The target was a CRISPR-associated protein from Desulfobacteraceae.

Target sequence: MKKLYLMFNHTLQPEQKAWADDHFGPCRVIEMPDHLKASWGQIPSDCETLFSRLAPFRDWLDQYGKANDLVLIQGDFGATYLMVAHAVEKGLVPVYATTERKALETRMPDGTVKMEHQFRFCRFRKYGE

Starting nanobody, numbered sequentially along the chain: QVQLVETGGGLVQPGGSLKLSCAASGSGSRLGFVGWYRQAPGKQRELVATMSGRGSTNSEDSVKGRFTISRDNAKNTVYLQMNSLKPEDTAVYYCNAHLETDPFPDYWGQGTQVTVSS

The two are predicted to dock like this:
Amino acid sequence: MKKLYLMFNHTLQPEQKAWADDHFGPCRVIEMPDHLKASWGQIPSDCETLFSRLAPFRDWLDQYGKANDLVLIQGDFGATYLMVAHAVEKGLVPVYATTERKALETRMPDGTVKMEHQFRFCRFRKYGE
Amino acid sequence: QVQLVETGGGLVQPGGSLKLSCAASGSGSRLGFVGWYRQAPGKQRELVATMSGRGSTNSEDSVKGRFTISRDNAKNTVYLQMNSLKPEDTAVYYCNAHLETDPFPDYWGQGTQVTVSS
């Protein structure tokens, strides 16, 4: 069974899982170990470089990832770039979730109109295509 | 089934050293990511040190420079060398491991007590 590795700090929603199964084939979702999840969410804003700091994440994909496995990568821009490059080098398929913005109007009791924006999952898209 | 057993705990004076061992056994028990955690009385379990399957290590700031995680793959054993021990290091120490071939489920040992007291 193909695996979908999660390198992001949100919970994969049921509609995202269903979309992946429908378009990539049935996949087993693999979350990062807790210590890697914590580190991925806490990339220091004041450090000059990231490459050596990301070694445990590269090791995680190298240890368990197989060719054509998927990896959802979203987070700090610099960390994301480095991990996408690594995933491609190792024959993994890095993807990200797209959303679409919807404007929602609500008429308030006082006669005014409130404008809100929702973000709704649209698809997974492969990096670099 | 994979079983993890910690040994090497005990009573030690401040400034002393201990070496904890975590031996893995069972069918399919070759380890990938490994780590040591600790839980002091009345506190939550906290991460101490980790090692990836390829050997990258990380340790928490409170133990950095004093504790070293290592492993011996031939013995299927993970170690925690603890130097310059302080009373604040008093806790039950737990081994955690993920398998080499499948990262889940992970496995936990039952723990070994470390007490640092004069």
């Amino acid at each position: 069974m193909k695996k979908l590795y999660l390198m992001f700090n949100h919970t994969l929603q049921p509609e995202q899982k269903a979309w992946a199964d429908d378009h990539f084939g049935p996949c087993r979702v693999i979350e990062m170990p807790d210590h890697l999840k914590a580190s991925w969410g806490q990339i220091p804003s004041d450090c000059e470089t990231l490459f050596s700091r990301l070694a445990p994440f590269r090791d995680w994909l190298d240890q368990y990832g197989k060719a054509n496995d998927l990896v959802l990568i979203q987070g700090d821009f610099g960390a994301t770039y480095l991990m996408v490059a690594h995933a491609v080098e190792k024959g993994l398929v890095p993807v990200y979730a797209t959303t679409e913005r919807k404007a929602l109007e609500t008429r308030m009791p006082d006669g005014t109109v409130k404008m809100e924006h929702q973000f709704r999952f649209c698809r997974f898209r492969k990096y670099g295509e | 089934q994979v079983q993890l057993v910690e040994t090497g705990g005990g009573l030690v004076q401040p400034g002393g050293s201990l070496k904890l061992s975590c031996a893995a056994s069972g069918s399919g028990s070759r380890l990938g990511f490994v780590g040591w955690y600790r839980q002091a009385p009345g506190k939550q379990r906290e991460l101490v040190a980790t090692m990836s399957g390829r050997g990258s290590t990380n340790s928490e700031d409170s133990v950095k420079g004093r504790f070293t995680i290592s492993r011996d793959n031939a013995k299927n054993t993970v170690y925690l060398q603890m130097n310059s021990l302080k009373p604040e290091d008093t806790a039950v120490y737990y081994c955690n491991a993920h398998l080499e071939t499948d990262p889940f489920p992970d496995y936990w040992g039952q723990g070994t007590q470390v007490t640092v007291s004069s």

All structures and outcomes here came from computation, and no affinity was measured.

## Mutant 1: Ser56Tyr/Asn58Ile

The predicted affinity conferred by Ser56Tyr/Asn58Ile exceeded that of the starting sequence. In CDR2, Ser56 had hydrogen-bonded to target Asp59, whereas Tyr56 lay against target Ala55 and Pro56. Asn58 had lacked a steady partner, and Ile58 reached the same proline. Covering this nonpolar patch of helix probably outweighed the lost hydrogen bond. Both mutations entered the parent sequence.

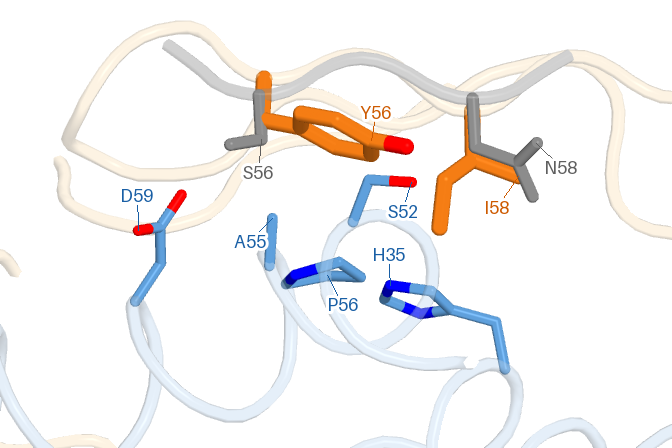
Ser56Tyr/Asn58Ile near target Ala55, Pro56 and Asp59, with old side chains gray, new ones orange and target residues blue. Each close-up shows one of several predicted models, with close polar atoms joined by dashes; the text follows the consensus of the predictions, so the two can differ.

## Mutant 2: Thr50Ser/Gly53Ser

With the parent sequence as the baseline, Thr50Ser/Gly53Ser lowered predicted affinity. In CDR2, Ser50 still touched target His35 but lost the hydrogen bond that threonine had made to it. Ser53 added hydrogen bonds to target Asp59 and Gln63, and binder Arg54 gained a backbone bond to Asp59. These gains apparently did not compensate, and neither mutation was kept.

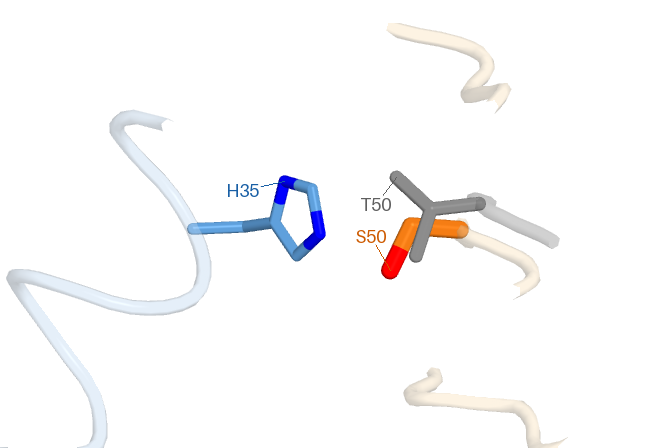
Thr50Ser beside target His35.

## Mutant 3: Ser52Lys/Asp102Gln

Taken as a pair, Ser52Lys/Asp102Gln appeared to disfavor modelled binding strongly and was discarded. Binder Ser52 had hydrogen-bonded to target Asp59, while Asp102 in CDR3 had formed a salt bridge with target Arg28. The mutant could not be placed reliably. Lysine may have been too long for the serine's site, and neutral glutamine could not preserve the charge pair.

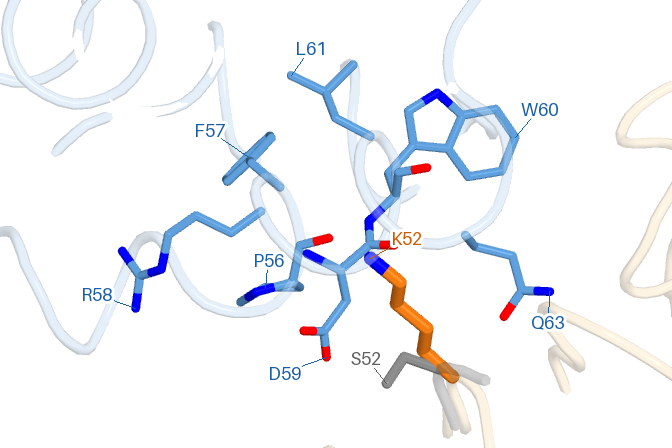
Ser52Lys laid onto the parent's pose, near target Pro56, Asp59 and Trp60.

## Mutant 4: Arg54Ala/Asp102Asn

For Arg54Ala/Asp102Asn, the prediction was that binding worsened. Arg54 in CDR2 had formed salt bridges with target Asp59 and Asp62, whereas alanine offered only a backbone hydrogen bond to Asp59. Asn102 merely grazed target Arg28 and Tyr64. Losing charge pairing in both loops was the likely cost, and the parent sequence stood.

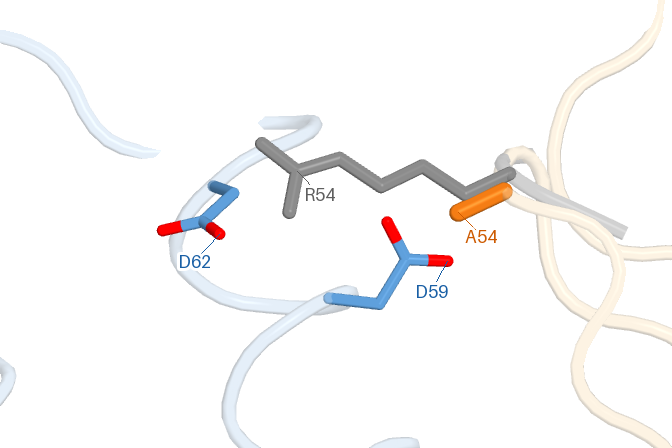
Arg54Ala beside target Asp59 and Asp62.

## Mutant 5: Pro103Arg/Phe104Ile

All told, the Pro103Arg/Phe104Ile mutant was predicted to bind far more weakly and was dropped. In CDR3, Pro103 had rested on target Ile30 and Tyr64, and Phe104 on target Ile30 and Glu31, with a backbone hydrogen bond to Arg28. No dependable complex emerged. Removing both rings and bringing positive charge near target Arg28 plausibly disrupted the loop's fit.

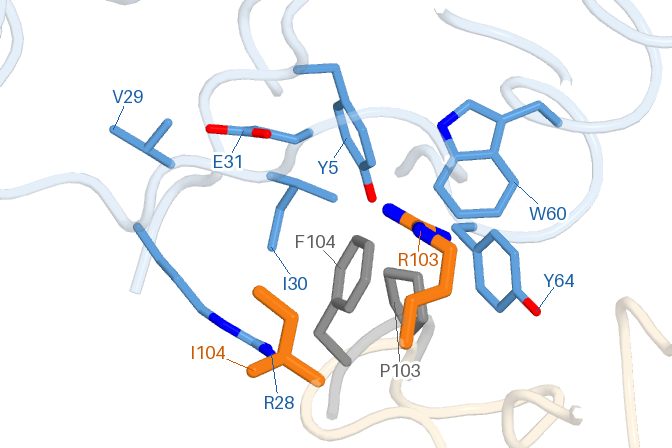
Pro103Arg/Phe104Ile laid onto the parent's pose, near target Arg28, Ile30, Glu31 and Tyr64.

## Mutant 6: Thr50Tyr/Pro105Glu

The computed affinity of Thr50Tyr/Pro105Glu trailed far behind that of the parent sequence, which was retained. Thr50 had been hydrogen-bonded to target His35, while Pro105 in CDR3 had only brushed target Arg28. The mutant's placement was uncertain. Tyrosine may have crowded the histidine, or losing proline may have loosened CDR3.

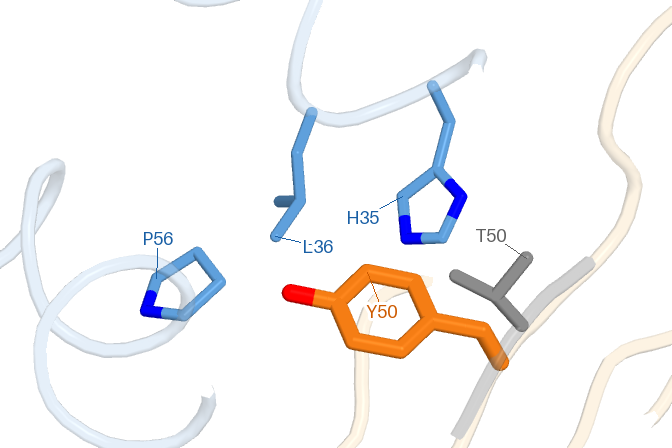
Thr50Tyr near target His35, Leu36 and Pro56.

## Mutant 7: Gly32Ala/Tyr56Leu

Relative to the parent sequence, Gly32Ala/Tyr56Leu raised predicted affinity. Gly32 in CDR1 had scarcely reached target Tyr64, whereas alanine settled against target Gln63. Leu56 covered target Ala55 and Pro56 as tyrosine had, so that contact did not require a ring. The added methyl group offered a plausible explanation, although it was not tested alone. Both mutations were carried forward.

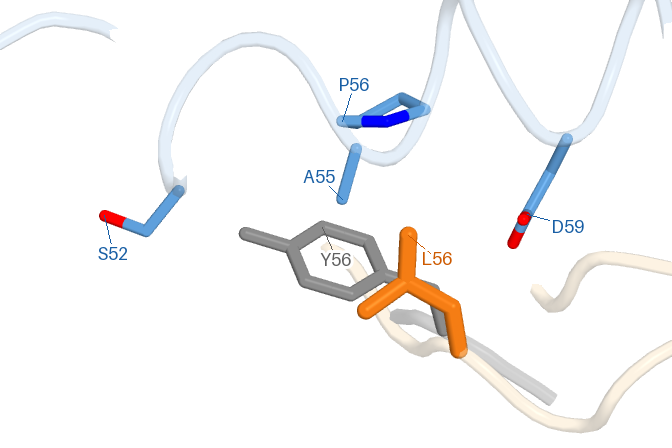
Tyr56Leu beside target Ala55 and Pro56.

## Mutant 8: Asp102Ile/Pro103Asp

Together, Asp102Ile/Pro103Asp appeared highly unfavorable to predicted binding, and neither mutation was kept. Asp102 had paired with target Arg28, and Pro103 had nestled among target Ile30, Trp60 and Tyr64. There was no trustworthy pose, but shifting the acid along by one residue probably both broke the salt bridge and put a charge against a hydrophobic surface.

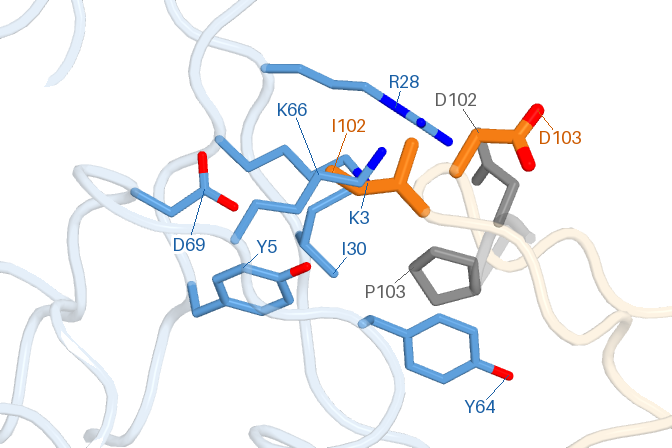
Asp102Ile/Pro103Asp laid onto the parent's pose, near target Arg28, Ile30 and Tyr64.

## Mutant 9: Glu100Thr/Pro103Tyr

With Glu100Thr/Pro103Tyr, modelled binding worsened sharply, leaving the parent sequence in place. Glu100 in CDR3 had made a backbone hydrogen bond to target Gln63. The new contacts could not be established. Tyrosine may have been too large for proline's place against target Ile30, Trp60 and Tyr64, and branched threonine may have altered the backbone.

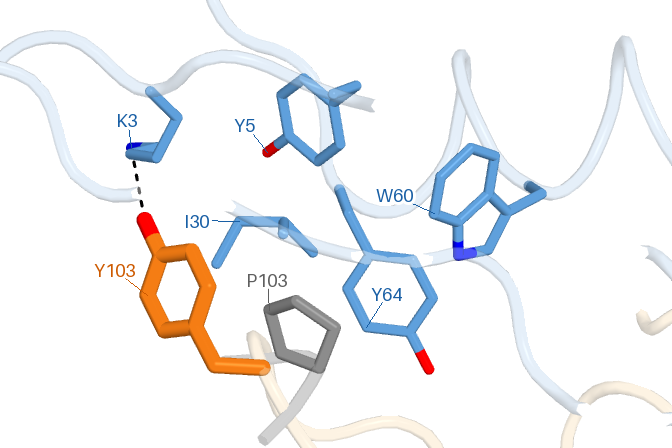
Pro103Tyr near target Ile30, Trp60 and Tyr64.

## Mutant 10: Ala32Val/Ile58Trp

Overall, the Ala32Val/Ile58Trp mutant was expected to bind much more weakly and was set aside. Ala32 had touched target Gln63, and Ile58 target Pro56. Both replacements added nonpolar bulk where contact already existed, which suggested crowding, though no reliable structure was available to locate it.

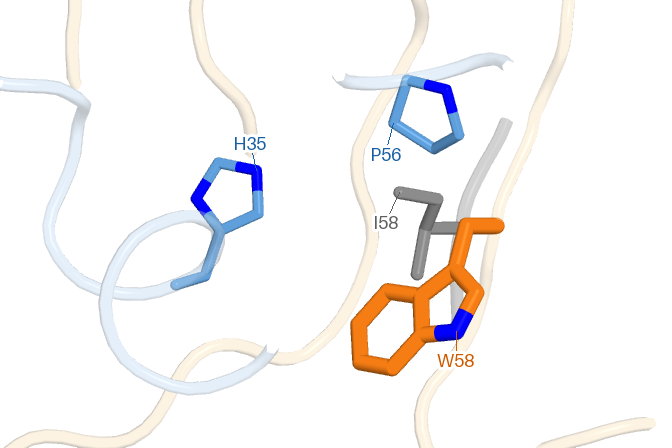
Ile58Trp laid onto the parent's pose, near target His35 and Pro56.

## Mutant 11: Arg54Asn/His98Leu

The predicted affinity conferred by Arg54Asn/His98Leu fell far below that of the parent sequence. Asn54 gave up the salt bridges to target Asp59 and Asp62. In CDR3, His98 had leaned on target Trp60, whereas leucine met target Pro33 and Tyr64. Binder Phe104 also lost its hold on target Ile30 and Trp60, so the damage seemed to involve both charge pairing and CDR3 packing. The pair was rejected.

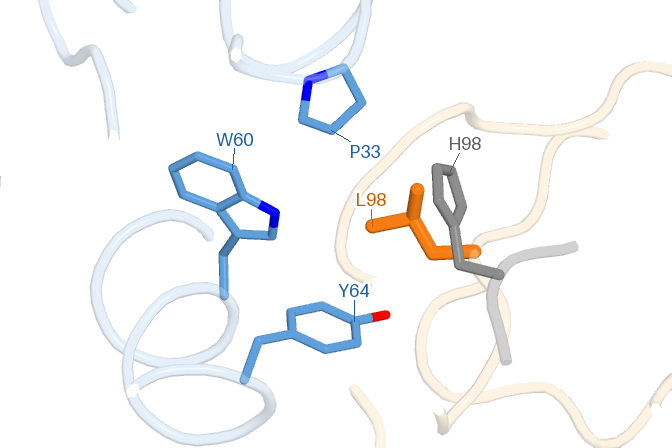
His98Leu among target Pro33, Trp60 and Tyr64.

## Mutant 12: His98Met/Asp102Tyr

Against the parent baseline, His98Met/Asp102Tyr greatly lowered computed affinity and was not adopted. The binding geometry was unresolved. Flexible methionine may have been a poor substitute for the histidine ring against target Trp60, and tyrosine lacked the charge that had paired Asp102 with target Arg28.

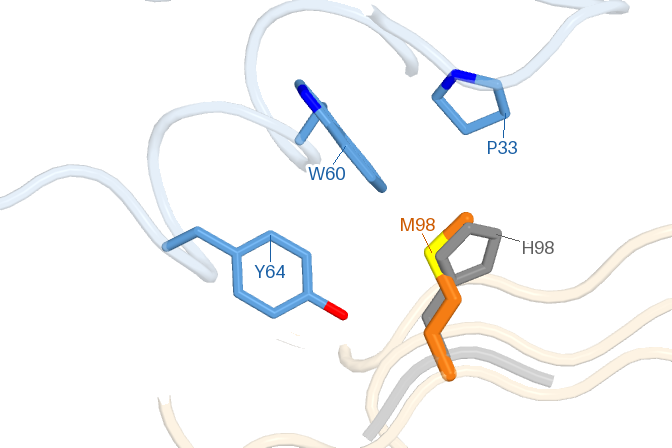
His98Met laid onto the parent's pose, near target Pro33, Trp60 and Tyr64.

## Mutant 13: Leu56Trp/Ile58Leu

Taken together, Leu56Trp/Ile58Leu appeared to disfavor binding in the prediction. Both original side chains had contacted target Pro56. Trp56 retained only target Ala55, and Leu58 just skimmed target Ser39. Binder Pro103 and Phe104 also came away from target Trp60, suggesting that a changed fit at CDR2 had spread to CDR3. The parent sequence was unchanged.

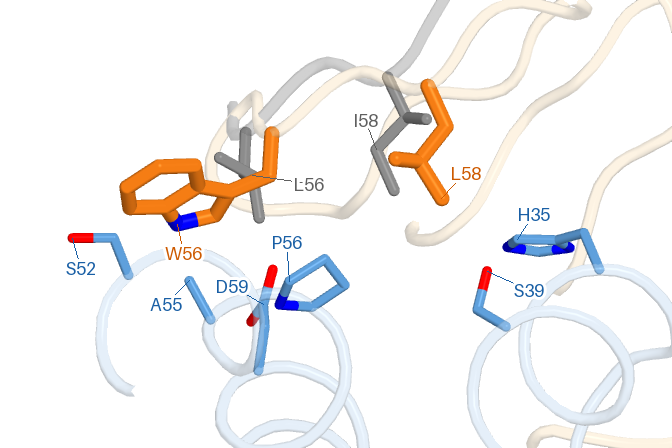
Leu56Trp/Ile58Leu near target Ser39, Ala55 and Pro56.

## Mutant 14: Gly53Ser/Leu56Tyr

For Gly53Ser/Leu56Tyr, the prediction was that binding improved, and this became the parent sequence. Ser53 made only glancing contact with target Asp59 and Gln63, and Tyr56 covered target Ala55 and Pro56 as leucine had. Binder Ser52 gained contact with that proline while Ile58 lost it, and binder Phe33 left target Gln63. These exchanges did not clearly explain the gain. Since Gly53Ser was tolerated here, Thr50Ser became the likelier liability in mutant 2, although the backgrounds differed.

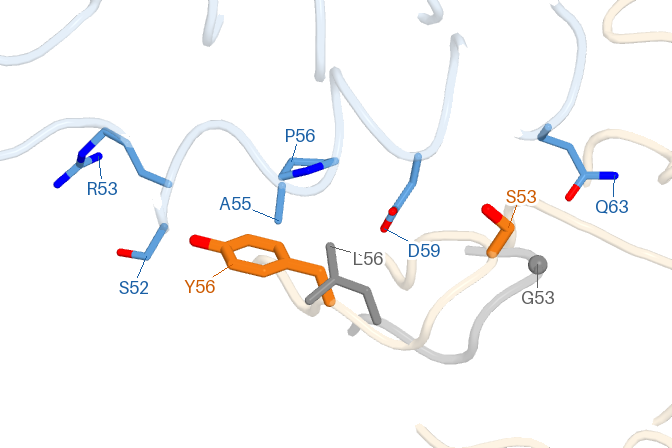
Gly53Ser/Leu56Tyr near target Ala55, Pro56, Asp59 and Gln63.

## Mutant 15: Phe33Leu/Ser53Tyr

All told, the Phe33Leu/Ser53Tyr mutant was computed to bind far more weakly and was discarded. Phe33 in CDR1 had spanned target Asp59, Trp60 and Tyr64. Leucine kept Trp60 but otherwise shifted to target Pro33 and His35. Tyr53 lay against target Gln63, and binder Ile58 replaced binder Ser52 on target Pro56. Either the lost aromatic surface at 33 or the added bulk at 53 could have been responsible.

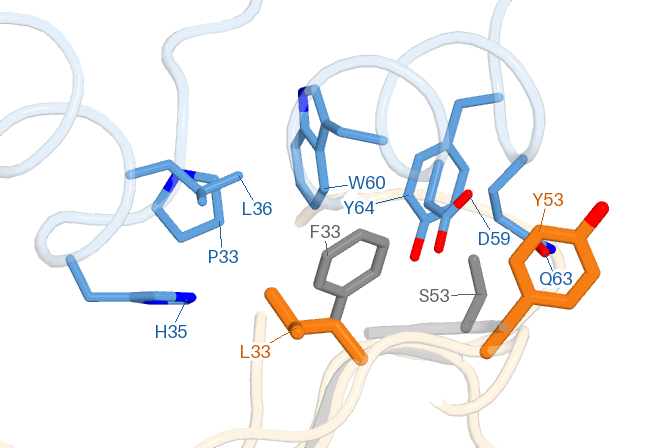
Phe33Leu/Ser53Tyr near target Pro33, His35, Trp60, Gln63 and Tyr64.

## Mutant 16: Phe33Met/Glu100Tyr

The modelled affinity of Phe33Met/Glu100Tyr trailed that of the parent sequence, which was kept. Met33 touched target Pro33, His35, Leu36 and Trp60 but, like leucine, missed Asp59 and Tyr64. Tyr100 preserved the backbone bond to target Gln63 and added packing there. Binder Ser53 also bonded to Gln63, and binder Tyr56 reached target Ser52. However, binder His98, Pro103 and Phe104 all lost contact with target Trp60, which probably outweighed those gains.

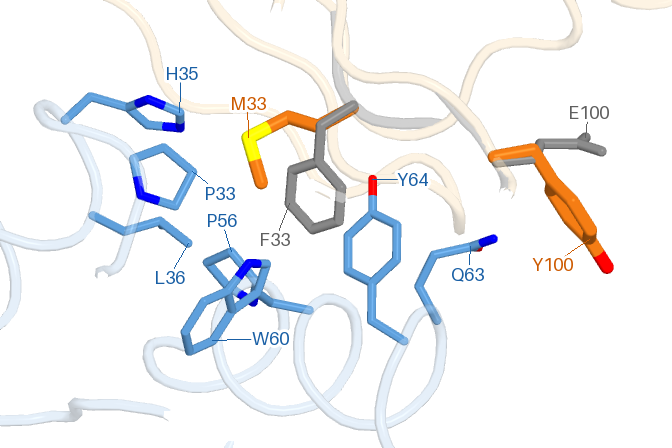
Phe33Met/Glu100Tyr near target Pro33, Leu36, Trp60 and Gln63.

## Mutant 17: Ala32Phe/Tyr56Phe

Compared with the parent sequence, Ala32Phe/Tyr56Phe lowered predicted affinity steeply and was not retained. No convincing pose was found. Phe56 removed only a hydroxyl from the side chain covering target Ala55 and Pro56, whereas Phe32 put a large ring where a methyl had met target Gln63. Crowding at 32 seemed the likelier cause, consistent with the valine mutant.

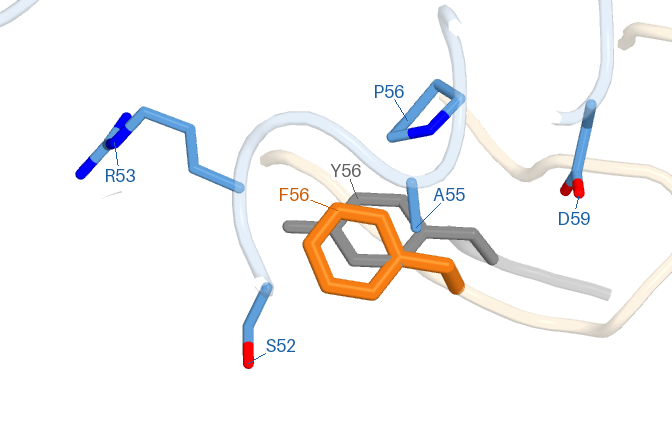
Tyr56Phe beside target Ala55 and Pro56.

## The resulting design

Mutant 14 was the best overall, with a confidently modelled interface and far better predicted binding than the start. It carried Gly32Ala/Gly53Ser/Ser56Tyr/Asn58Ile.

Final sequence: QVQLVETGGGLVQPGGSLKLSCAASGSGSRLAFVGWYRQAPGKQRELVATMSSRGYTISEDSVKGRFTISRDNAKNTVYLQMNSLKPEDTAVYYCNAHLETDPFPDYWGQGTQVTVSS

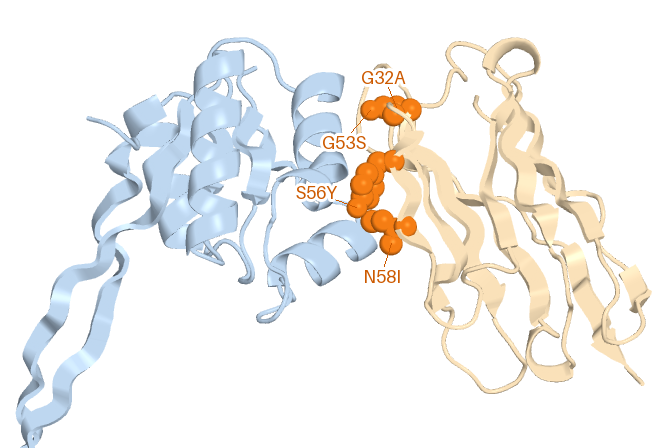
The final complex, with the target pale blue, the binder pale orange and side chains that differ from the start as orange spheres.

## What the predictions favored

Mutations always came in pairs, so preferences at single positions remained inferences. The predictions favored a cluster of rings around target Trp60, supplied by binder Phe33, His98, Pro103 and Phe104 and extending to target Ile30, Pro33 and Tyr64. They also favored complementary charges, with binder Arg54 against target Asp59 and Asp62, and binder Asp102 against target Arg28. Every mutant that replaced one of these binder residues fared worse. Backbone hydrogen bonds linked binder Leu99, Glu100 and Phe104 to target Tyr64, Gln63 and Arg28, respectively.

Elsewhere in the binder, the models preferred compact side chains: alanine at 32 against target Gln63, threonine at 50 alongside framework Leu47 on target His35, serine at 52 bonded to target Asp59, and serine or glycine at 53. Tyrosine or leucine at 56 suited target Ala55 and Pro56. Isoleucine at 58 accompanied the first gain, although its contact did not persist.

The changes to avoid, on these predictions, were extra bulk at binder positions 32, 50, 52 and 53, tryptophan at 56 or 58, loss of charge at 54 or 102, and anything that drew CDR3 away from target Trp60.